# Fitting a nanobody to the strands of a LytTR-type domain

This site on an HTH LytTR-type domain-containing protein from Pseudoalteromonas posed a mixed chemical problem. It consisted mostly of strands, so a binder had to satisfy exposed backbone groups while accommodating nonpolar side chains, histidines and charges of both signs. All structures and outcomes here were computed, not measured, and real binding may differ.

Target sequence: MLDEHKEREQPTKIKISHAGKTDFISCEEICFCKGARDYVELVINNRGSVLHHNSLSELESTLPATFLRVHRSYIVNTQFITSLSRSASGTGILHLSTGDEVPVSRRIMPKVRDALG

Starting nanobody: QVQLVETGGGLVQAGGSLRLSCAASGRISSSDALAWFRQAPGTEREFVALILGRDLPYYADSVKGRFVISRDNDKNMAYLQMNSLKSEDTAIYYCGASSEKSFSLRVLEGFMQYWGQGTQVTVSS

Computed backbone of the complex, before any changes:
């Protein structure tokens, strides 16, 4: 009975603690995540970026299913995607409703196309 | 307790270069964030550059491509190389530091735990 709180959906907020304060960032506000070394940049719609000491792999495991790893350095929120452009080399660029562009690696392109339907 | 001291400010002609240094008197971990801010008369202090960890930089749009932030953890130093200087870069430049693990770039100033006293940079035309 200790597992009765198994929710039907993934967590909708990410907890960020700093300077003795706790911020909760709604996942649906996150446009994409960009990894760099030991940090992840969370690009938040209309709020700028939050830099968080974490890995993309760990973040990927905690984000809702609407998020997709599209490049070794990028996770995108598929709810912000407006189009996908394909290059001659087989890589791609995701165009977001925010005007941002997110690269898609060649190896991941089939998975991204399948996810977008 | 950490104290920060900026040096290297001065008068420079537009188009010229200047290198600022920030020396820490206490221990700064290689994982601490180091940042530069600036304040011109009659304005709010604004973000210029941030370096996370050993070599992960972020810049304000107004200085991208012209300024380079770096750090030397062995010497407990941060640096700001300023190239192609413009009159609008005239300001007092402040070094800031923080041991926080997460930062909002929009309000980064509020995450800084230590500040230097500033160094004046004046760009003449």
């Amino acid at each position: 009975m200790l597992d009765e709180h198994k929710e039907r959906e993934q967590p909708t907020k990410i907890k960020i603690s700093h300077a003795g304060k706790t911020d909760f960032i709604s996942c649906e506000e996150i446009c994409f995540c960009k990894g760099a070394r030991d940090y992840v940049e969370l690009v938040i719609n209309n709020r700028g970026s939050v830099l968080h000491h974490n890995s993309l792999s760990e973040l990927e495991s905690t984000l809702p299913a609407t998020f997709l790893r599209v490049h070794r350095s990028y996770i995108v929120n598929t709810q912000f995607i407006t189009s996908l452009s394909r290059s001659a080399s087989g890589t791609g660029i995701l165009h977001l409703s925010t005007g941002d562009e997110v690269p898609v690696s060649r190896r991941i392109m089939p998975k991204v196309r399948d996810a977008l339907g | 307790q950490v104290q920060l001291v900026e040096t290297g400010g001065g008068l420079v002609q537009a188009g010229g270069s200047l290198r600022l240094s920030c020396a820490a008197s206490g221990r700064i971990s290689s994982s601490d964030a180091l940042a530069w801010f600036r304040q011109a008369p009659g304005t709010e202090r604004e973000f210029v550059a941030l370096i996370l960890g050993r070599d992960l930089p972020y810049y304000a749009d107004s200085v991208k491509g012209r300024f380079v932030i770096s750090r030397d953890n062995d010497k407990n130093m941060a640096y700001l190389q300023m190239n192609s200087l413009k009159s609008e870069d005239t300001a007092i430049y402040y070094c800031g530091a923080s041991s926080e693990k997460s930062f909002s770039l929009r309000v980064l100033e509020g995450f800084m735990q230590y500040w230097g006293q500033g160094t004046q940079v004046t760009v003449s035309s």

Residues are numbered sequentially along each chain, not by an antibody scheme. At the start, the binder's CDR3 residues K101, F103 and L105 formed backbone hydrogen bonds with target H53, L51 and S49, while its CDR2 lay against target A36, R37, Y39 and L51. Each mutant carried one change to the binder and was compared with the template, the best design up to that point.

## 1. R106→W

R106→W in CDR3 improved predicted binding. The arginine had rested against target R47, placing two positive charges close together. Tryptophan kept that contact and spread across target I44, G48, S49 and V50. Relief of repulsion and broader packing probably both helped, and this mutant became the template.

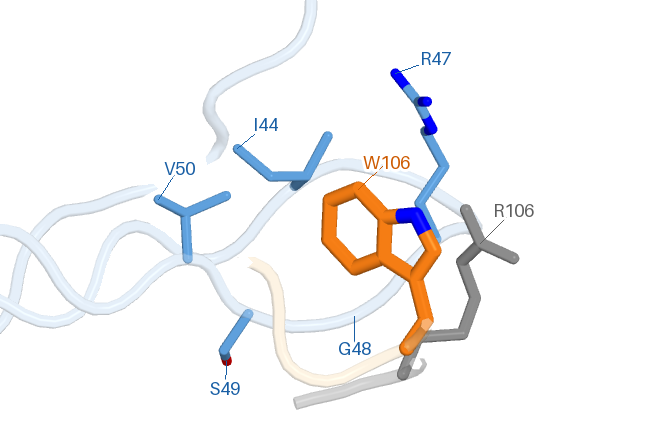
R106→W, with the old side chain in gray, the new one in orange, and target I44, R47, G48, S49 and V50 in blue. Throughout, dashed lines are the polar contacts of just the one model drawn; only those that persist from model to model count as bonds in the text.

## 2. S102→Y

With S102→Y, the design ranked far lower. The serine sat between two backbone-paired CDR3 residues and hydrogen-bonded to target H52. The mutant could not be placed reliably on the target, so any difficulty in fitting the larger ring into this template remained conjecture. Serine stayed.

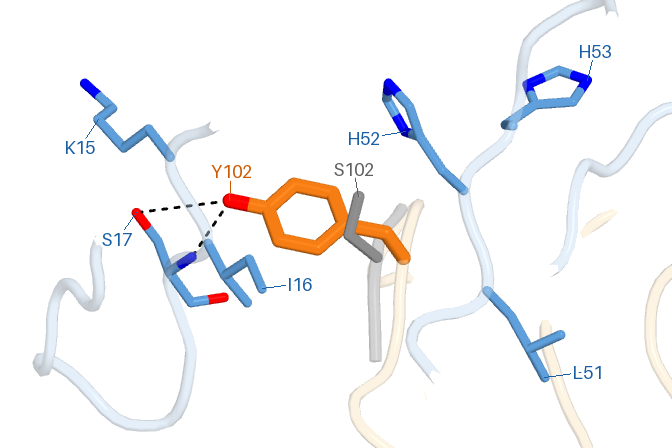
S102→Y near target K15, I16, S17, L51, H52 and H53.

## 3. L56→V

L56→V in CDR2 was predicted to impair binding. Leucine had lain against target A36, R37 and Y39, whereas valine found no consistent partner. The shorter side chain probably could not reach this patch, despite being nonpolar too, and the template kept leucine.

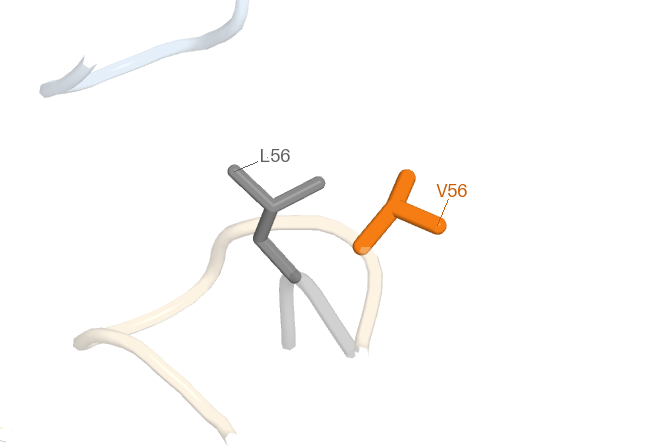
L56→V, with the old binder overlaid on the new pose.

## 4. L105→V

Predicted binding was much weaker after L105→V. This CDR3 leucine had made a backbone hydrogen bond to target S49 and packed against S49 and L51. Valine gave no dependable pose and was dropped. Being shorter and branched next to the backbone, it may have disturbed both packing and strand pairing.

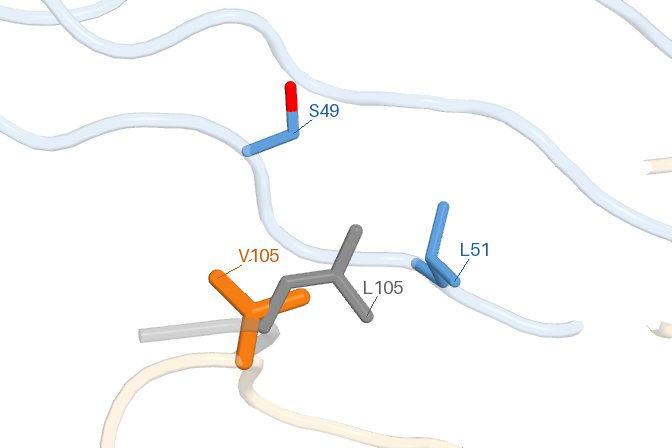
L105→V beside target S49 and L51.

## 5. Y58→F

Y58→F, which removed a hydroxyl from CDR2, reduced predicted binding. Both rings rested on target L51, and binder E100 even gained a contact with target A19, so the contacts did not explain the loss. The hydroxyl may have suited the polar surroundings of nearby target E41. Tyrosine was retained.

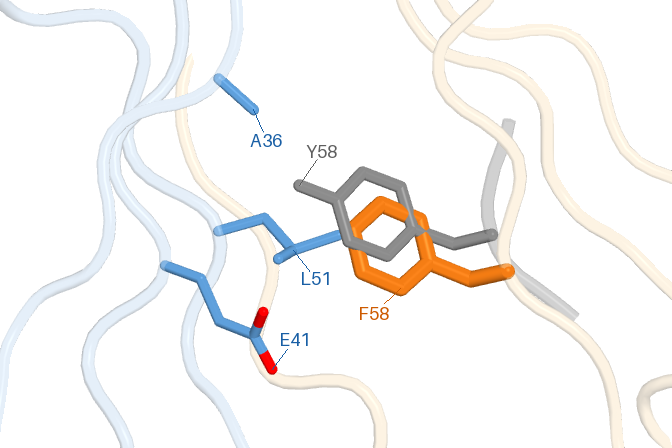
Y58→F with target A36, E41 and L51.

## 6. S31→I

S31→I in CDR1 left predicted binding essentially unchanged. Serine had only grazed target Y39, and isoleucine made no lasting contact, so its extra nonpolar surface apparently went unused. Binder Y58 picked up a contact with target E41 without evident benefit. The change was not adopted.

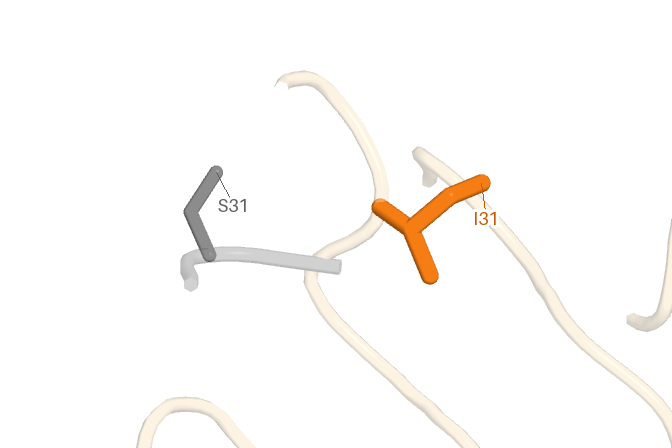
S31→I, with the old binder superimposed on the new pose.

## 7. G110→A

The G110→A mutant ranked about level with the template. This CDR3 glycine had brushed target H18 and A19, while alanine had no regular contact with the target. The loop seemed to tolerate a methyl group without profiting from it, and glycine stayed.

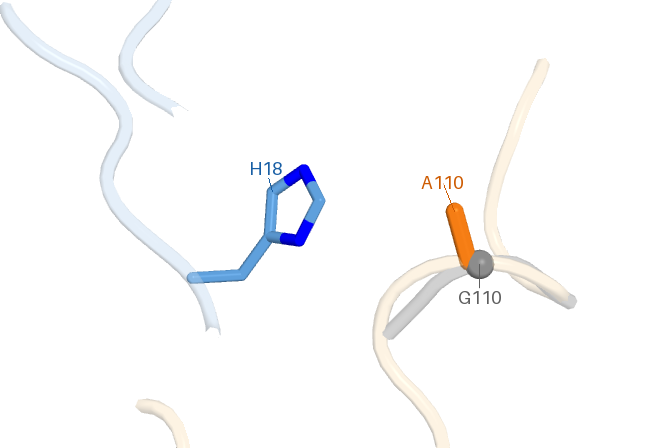
G110→A near target H18.

## 8. Y58→R

Y58→R was expected to reduce affinity sharply. Tyrosine had covered target L51, but with arginine the complex could not be modelled with confidence. A flexible, charged chain was probably a poor substitute for a ring against leucine, even with acidic target E41 nearby. The template stood.

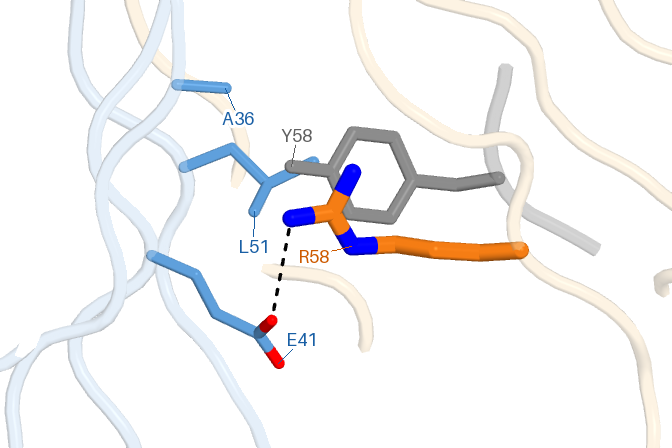
Y58→R with target A36, E41 and L51.

## 9. S104→R

S104→R in CDR3 made predicted binding much stronger. Serine had made only glancing contact with target I16, S49 and V50. Arginine formed a salt bridge with target D23 and a hydrogen bond to the backbone of target F24. Its length and positive charge apparently recruited polar partners beyond the serine's reach. The template now carried R104 and W106.

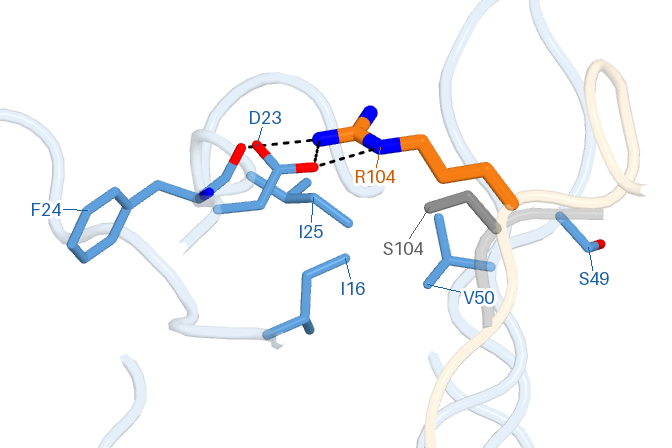
S104→R among target I16, D23, F24, I25, S49 and V50.

## 10. S102→R

S102→R greatly reduced predicted binding. In this template, serine touched target I16 as well as hydrogen-bonding to target H52. The arginine mutant had no trustworthy pose and was discarded. A positive charge may have been hard to accommodate between those residues and so close to binder R104.

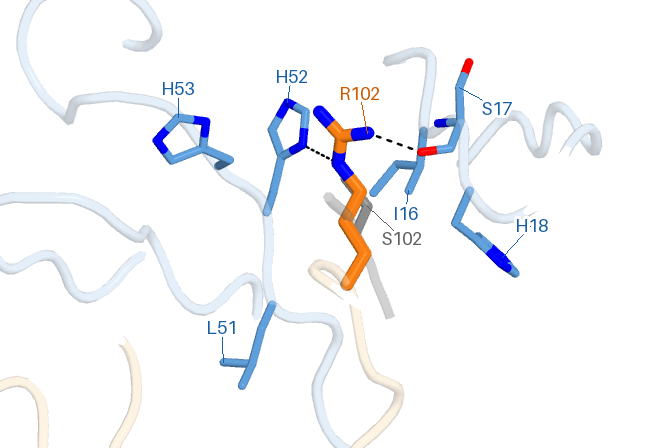
S102→R near target I16, S17, H18, L51, H52 and H53.

## 11. F103→Y

The F103→Y mutant ranked far lower. Phenylalanine had supplied the central backbone hydrogen bond of the CDR3 pairing, to target L51. Tyrosine lost that bond and only skimmed target H53, while the nanobody shifted and its L105 stopped packing against target S49. The added hydroxyl apparently did not fit the original arrangement, illustrating how a side chain can govern a backbone contact. Phenylalanine was kept.

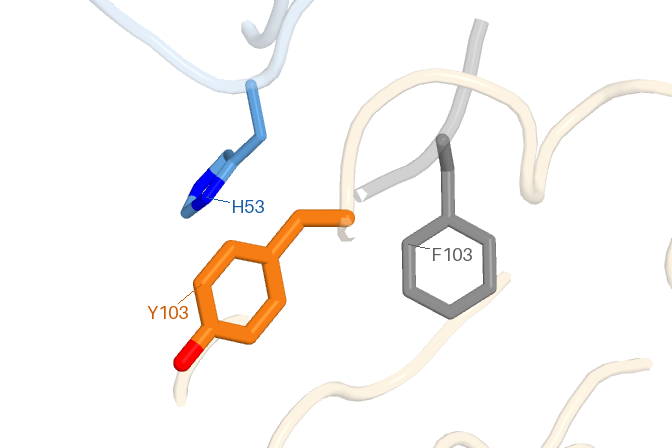
F103→Y beside target H53, with the old binder overlaid on the new pose.

## 12. F111→L

F111→L in CDR3 was predicted to impair binding severely. The phenyl ring had lain against target H18, and leucine made no stable contact in its place. Nonpolar character alone seemed insufficient, perhaps because meeting the histidine took the reach and flat face of a ring. The change was rejected.

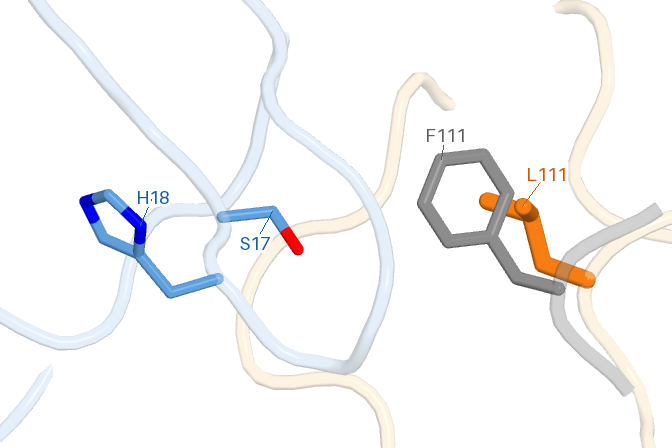
F111→L near target S17 and H18.

## 13. L105→V

L105→V, repeated on the template containing R104, again gave much weaker predicted binding. Leucine had still packed against target S49 and L51 and bonded to the S49 backbone, and valine again left the pose uncertain. The salt bridge from the neighbouring position evidently did not compensate, so leucine remained.

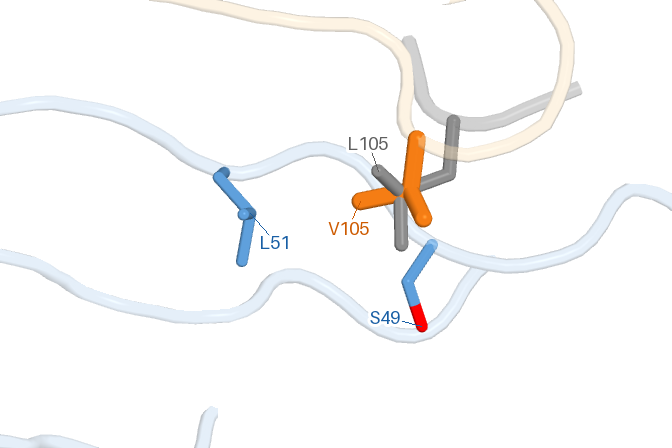
L105→V with target S49 and L51.

## 14. S102→N

Predicted binding fell steeply with S102→N. Serine had contacted target I16 and H52, whereas the asparagine mutant yielded no reliable placement. Hydrogen-bonding ability alone was apparently not enough, and the amide may have had the wrong geometry or been too polar beside target I16. It was not carried forward.

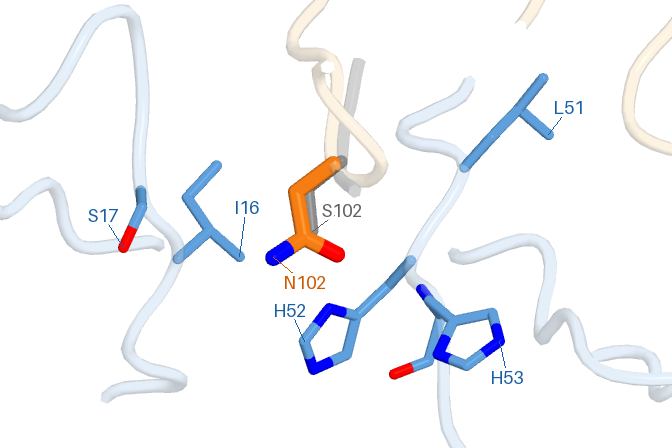
S102→N laid onto the earlier design's pose, with target I16, S17, L51, H52 and H53.

## 15. D55→L

D55→L in CDR2 ranked lower. Leucine traded the aspartate's salt bridge with target R37 for packing against target Y39 and L51. Elsewhere, binder S31 gained a backbone hydrogen bond with target Y39, and binder R54 met target A36 but also approached the like charge of target R37. Binder L56 lost its contacts with target A36 and Y39, and binder R104 its bond to target F24. The new contacts apparently could not repay these losses and the poorer charge pairing. Aspartate stayed.

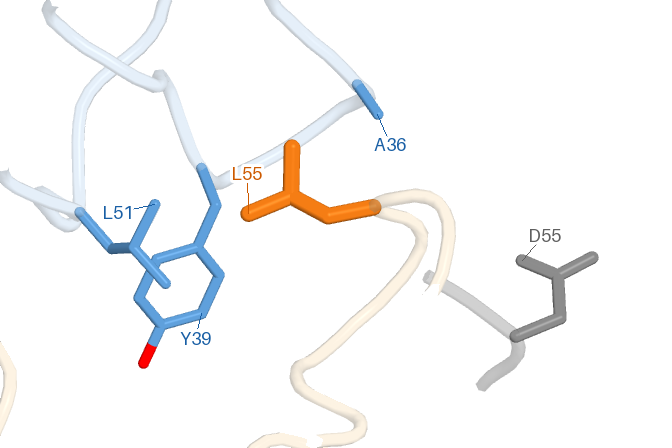
D55→L with target A36, Y39 and L51, the old binder being overlaid on the new pose.

## 16. G110→S

G110→S made no appreciable difference to predicted binding. Glycine had lightly touched target H18, and serine found no steady partner for its hydroxyl. Together with the alanine mutant, this suggested a peripheral position that accepted small residues. The template was left as it was.

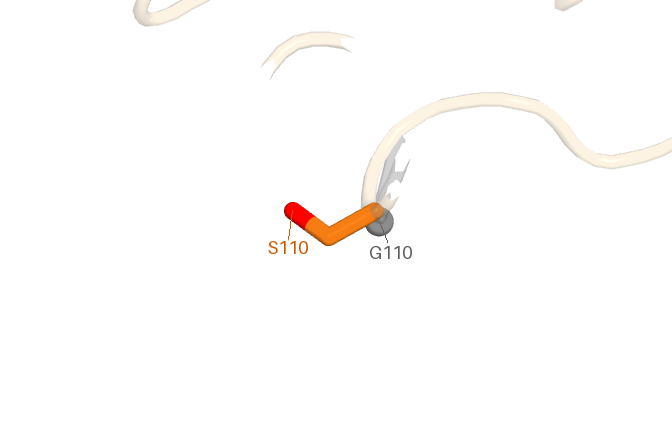
G110→S, with no target residue near enough to be drawn.

## 17. Y58→M

Y58→M was expected to reduce affinity greatly. Methionine still touched target L51, as tyrosine had, so the contacts alone did not account for the drop. Since phenylalanine had cost less than either methionine or arginine, the position probably favored an aromatic ring, ideally with its hydroxyl. Tyrosine remained.

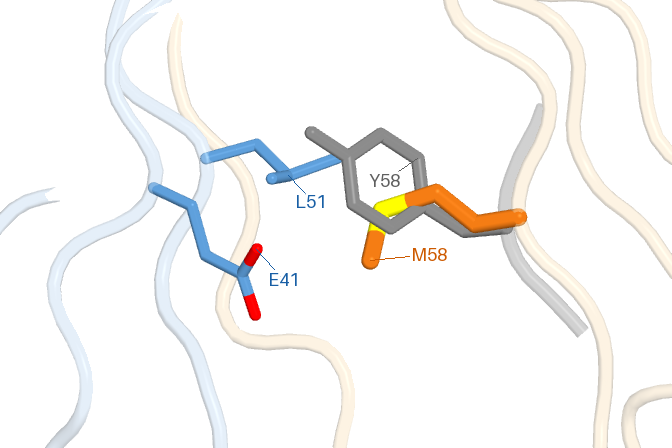
Y58→M beside target E41 and L51.

## 18. S102→Y

S102→Y, this time on the template containing R104, improved predicted binding. Serine had touched target I16 and hydrogen-bonded to target H52. Tyrosine packed against target I16, H18, D23, V50 and H52 and hydrogen-bonded to D23. These gains apparently outweighed the loss of both the serine's bond and the one between binder R104 and target F24, and the change was kept.

The same change had ranked far lower in mutant 2, whose template differed only in having serine at 104. R104 may have steadied the loop through target D23 so that the ring could settle, although the contacts did not establish this. Arginine and asparagine at 102, also tried alongside R104, lacked tyrosine's combination of a broad ring and a hydroxyl.

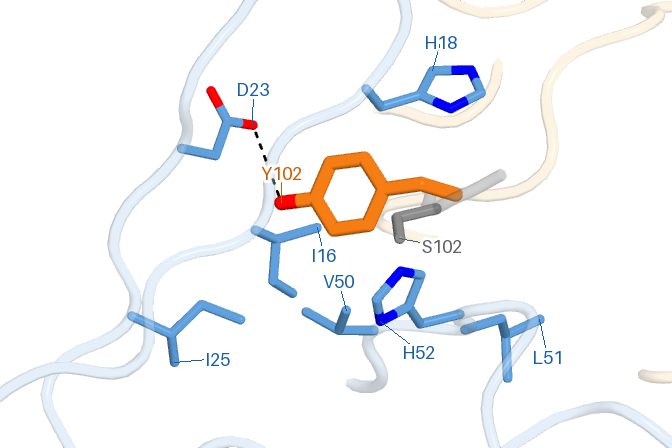
S102→Y among target I16, H18, D23, I25, V50, L51 and H52.

## The resulting design

The best design combined S102→Y, S104→R and R106→W. It ranked far higher than the starting nanobody, and its interface was predicted with confidence.

Final sequence: QVQLVETGGGLVQAGGSLRLSCAASGRISSSDALAWFRQAPGTEREFVALILGRDLPYYADSVKGRFVISRDNDKNMAYLQMNSLKSEDTAIYYCGASSEKYFRLWVLEGFMQYWGQGTQVTVSS

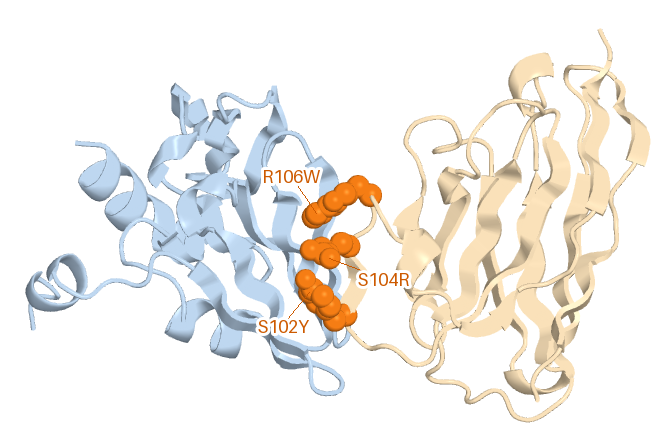
The whole final complex, with the target in pale blue, the binder in pale orange and the side chains that differ from the start as orange spheres.

## What this target wanted from a binder

The predictions favored a CDR3 whose backbone at K101, F103 and L105 paired with target H53, L51 and S49, with phenylalanine preferred over tyrosine at 103 and leucine over valine at 105. The gains came from the alternating positions along that stretch: a large neutral aromatic at 106 against target R47 and its neighbours, a long positive side chain at 104 for target D23, and tyrosine at 102, but only with R104 present.

In CDR2, the predictions favored an acid at 55 facing target R37, leucine at 56 reaching target A36 and Y39, and tyrosine at 58 over target L51. Binder L52 also covered target Y39 and L51 but was never varied. Phenylalanine was preferred to leucine at binder position 111, although it was not among the final design's contacts, and the changes at 31 and 110 offered nothing.

The predictions argued against positive charge beside target R47, shortened leucines, nonaromatic replacements at 58 or 111, and arginine or asparagine at 102. They also favored retesting a rejected change once a nearby position had gained a partner on the target.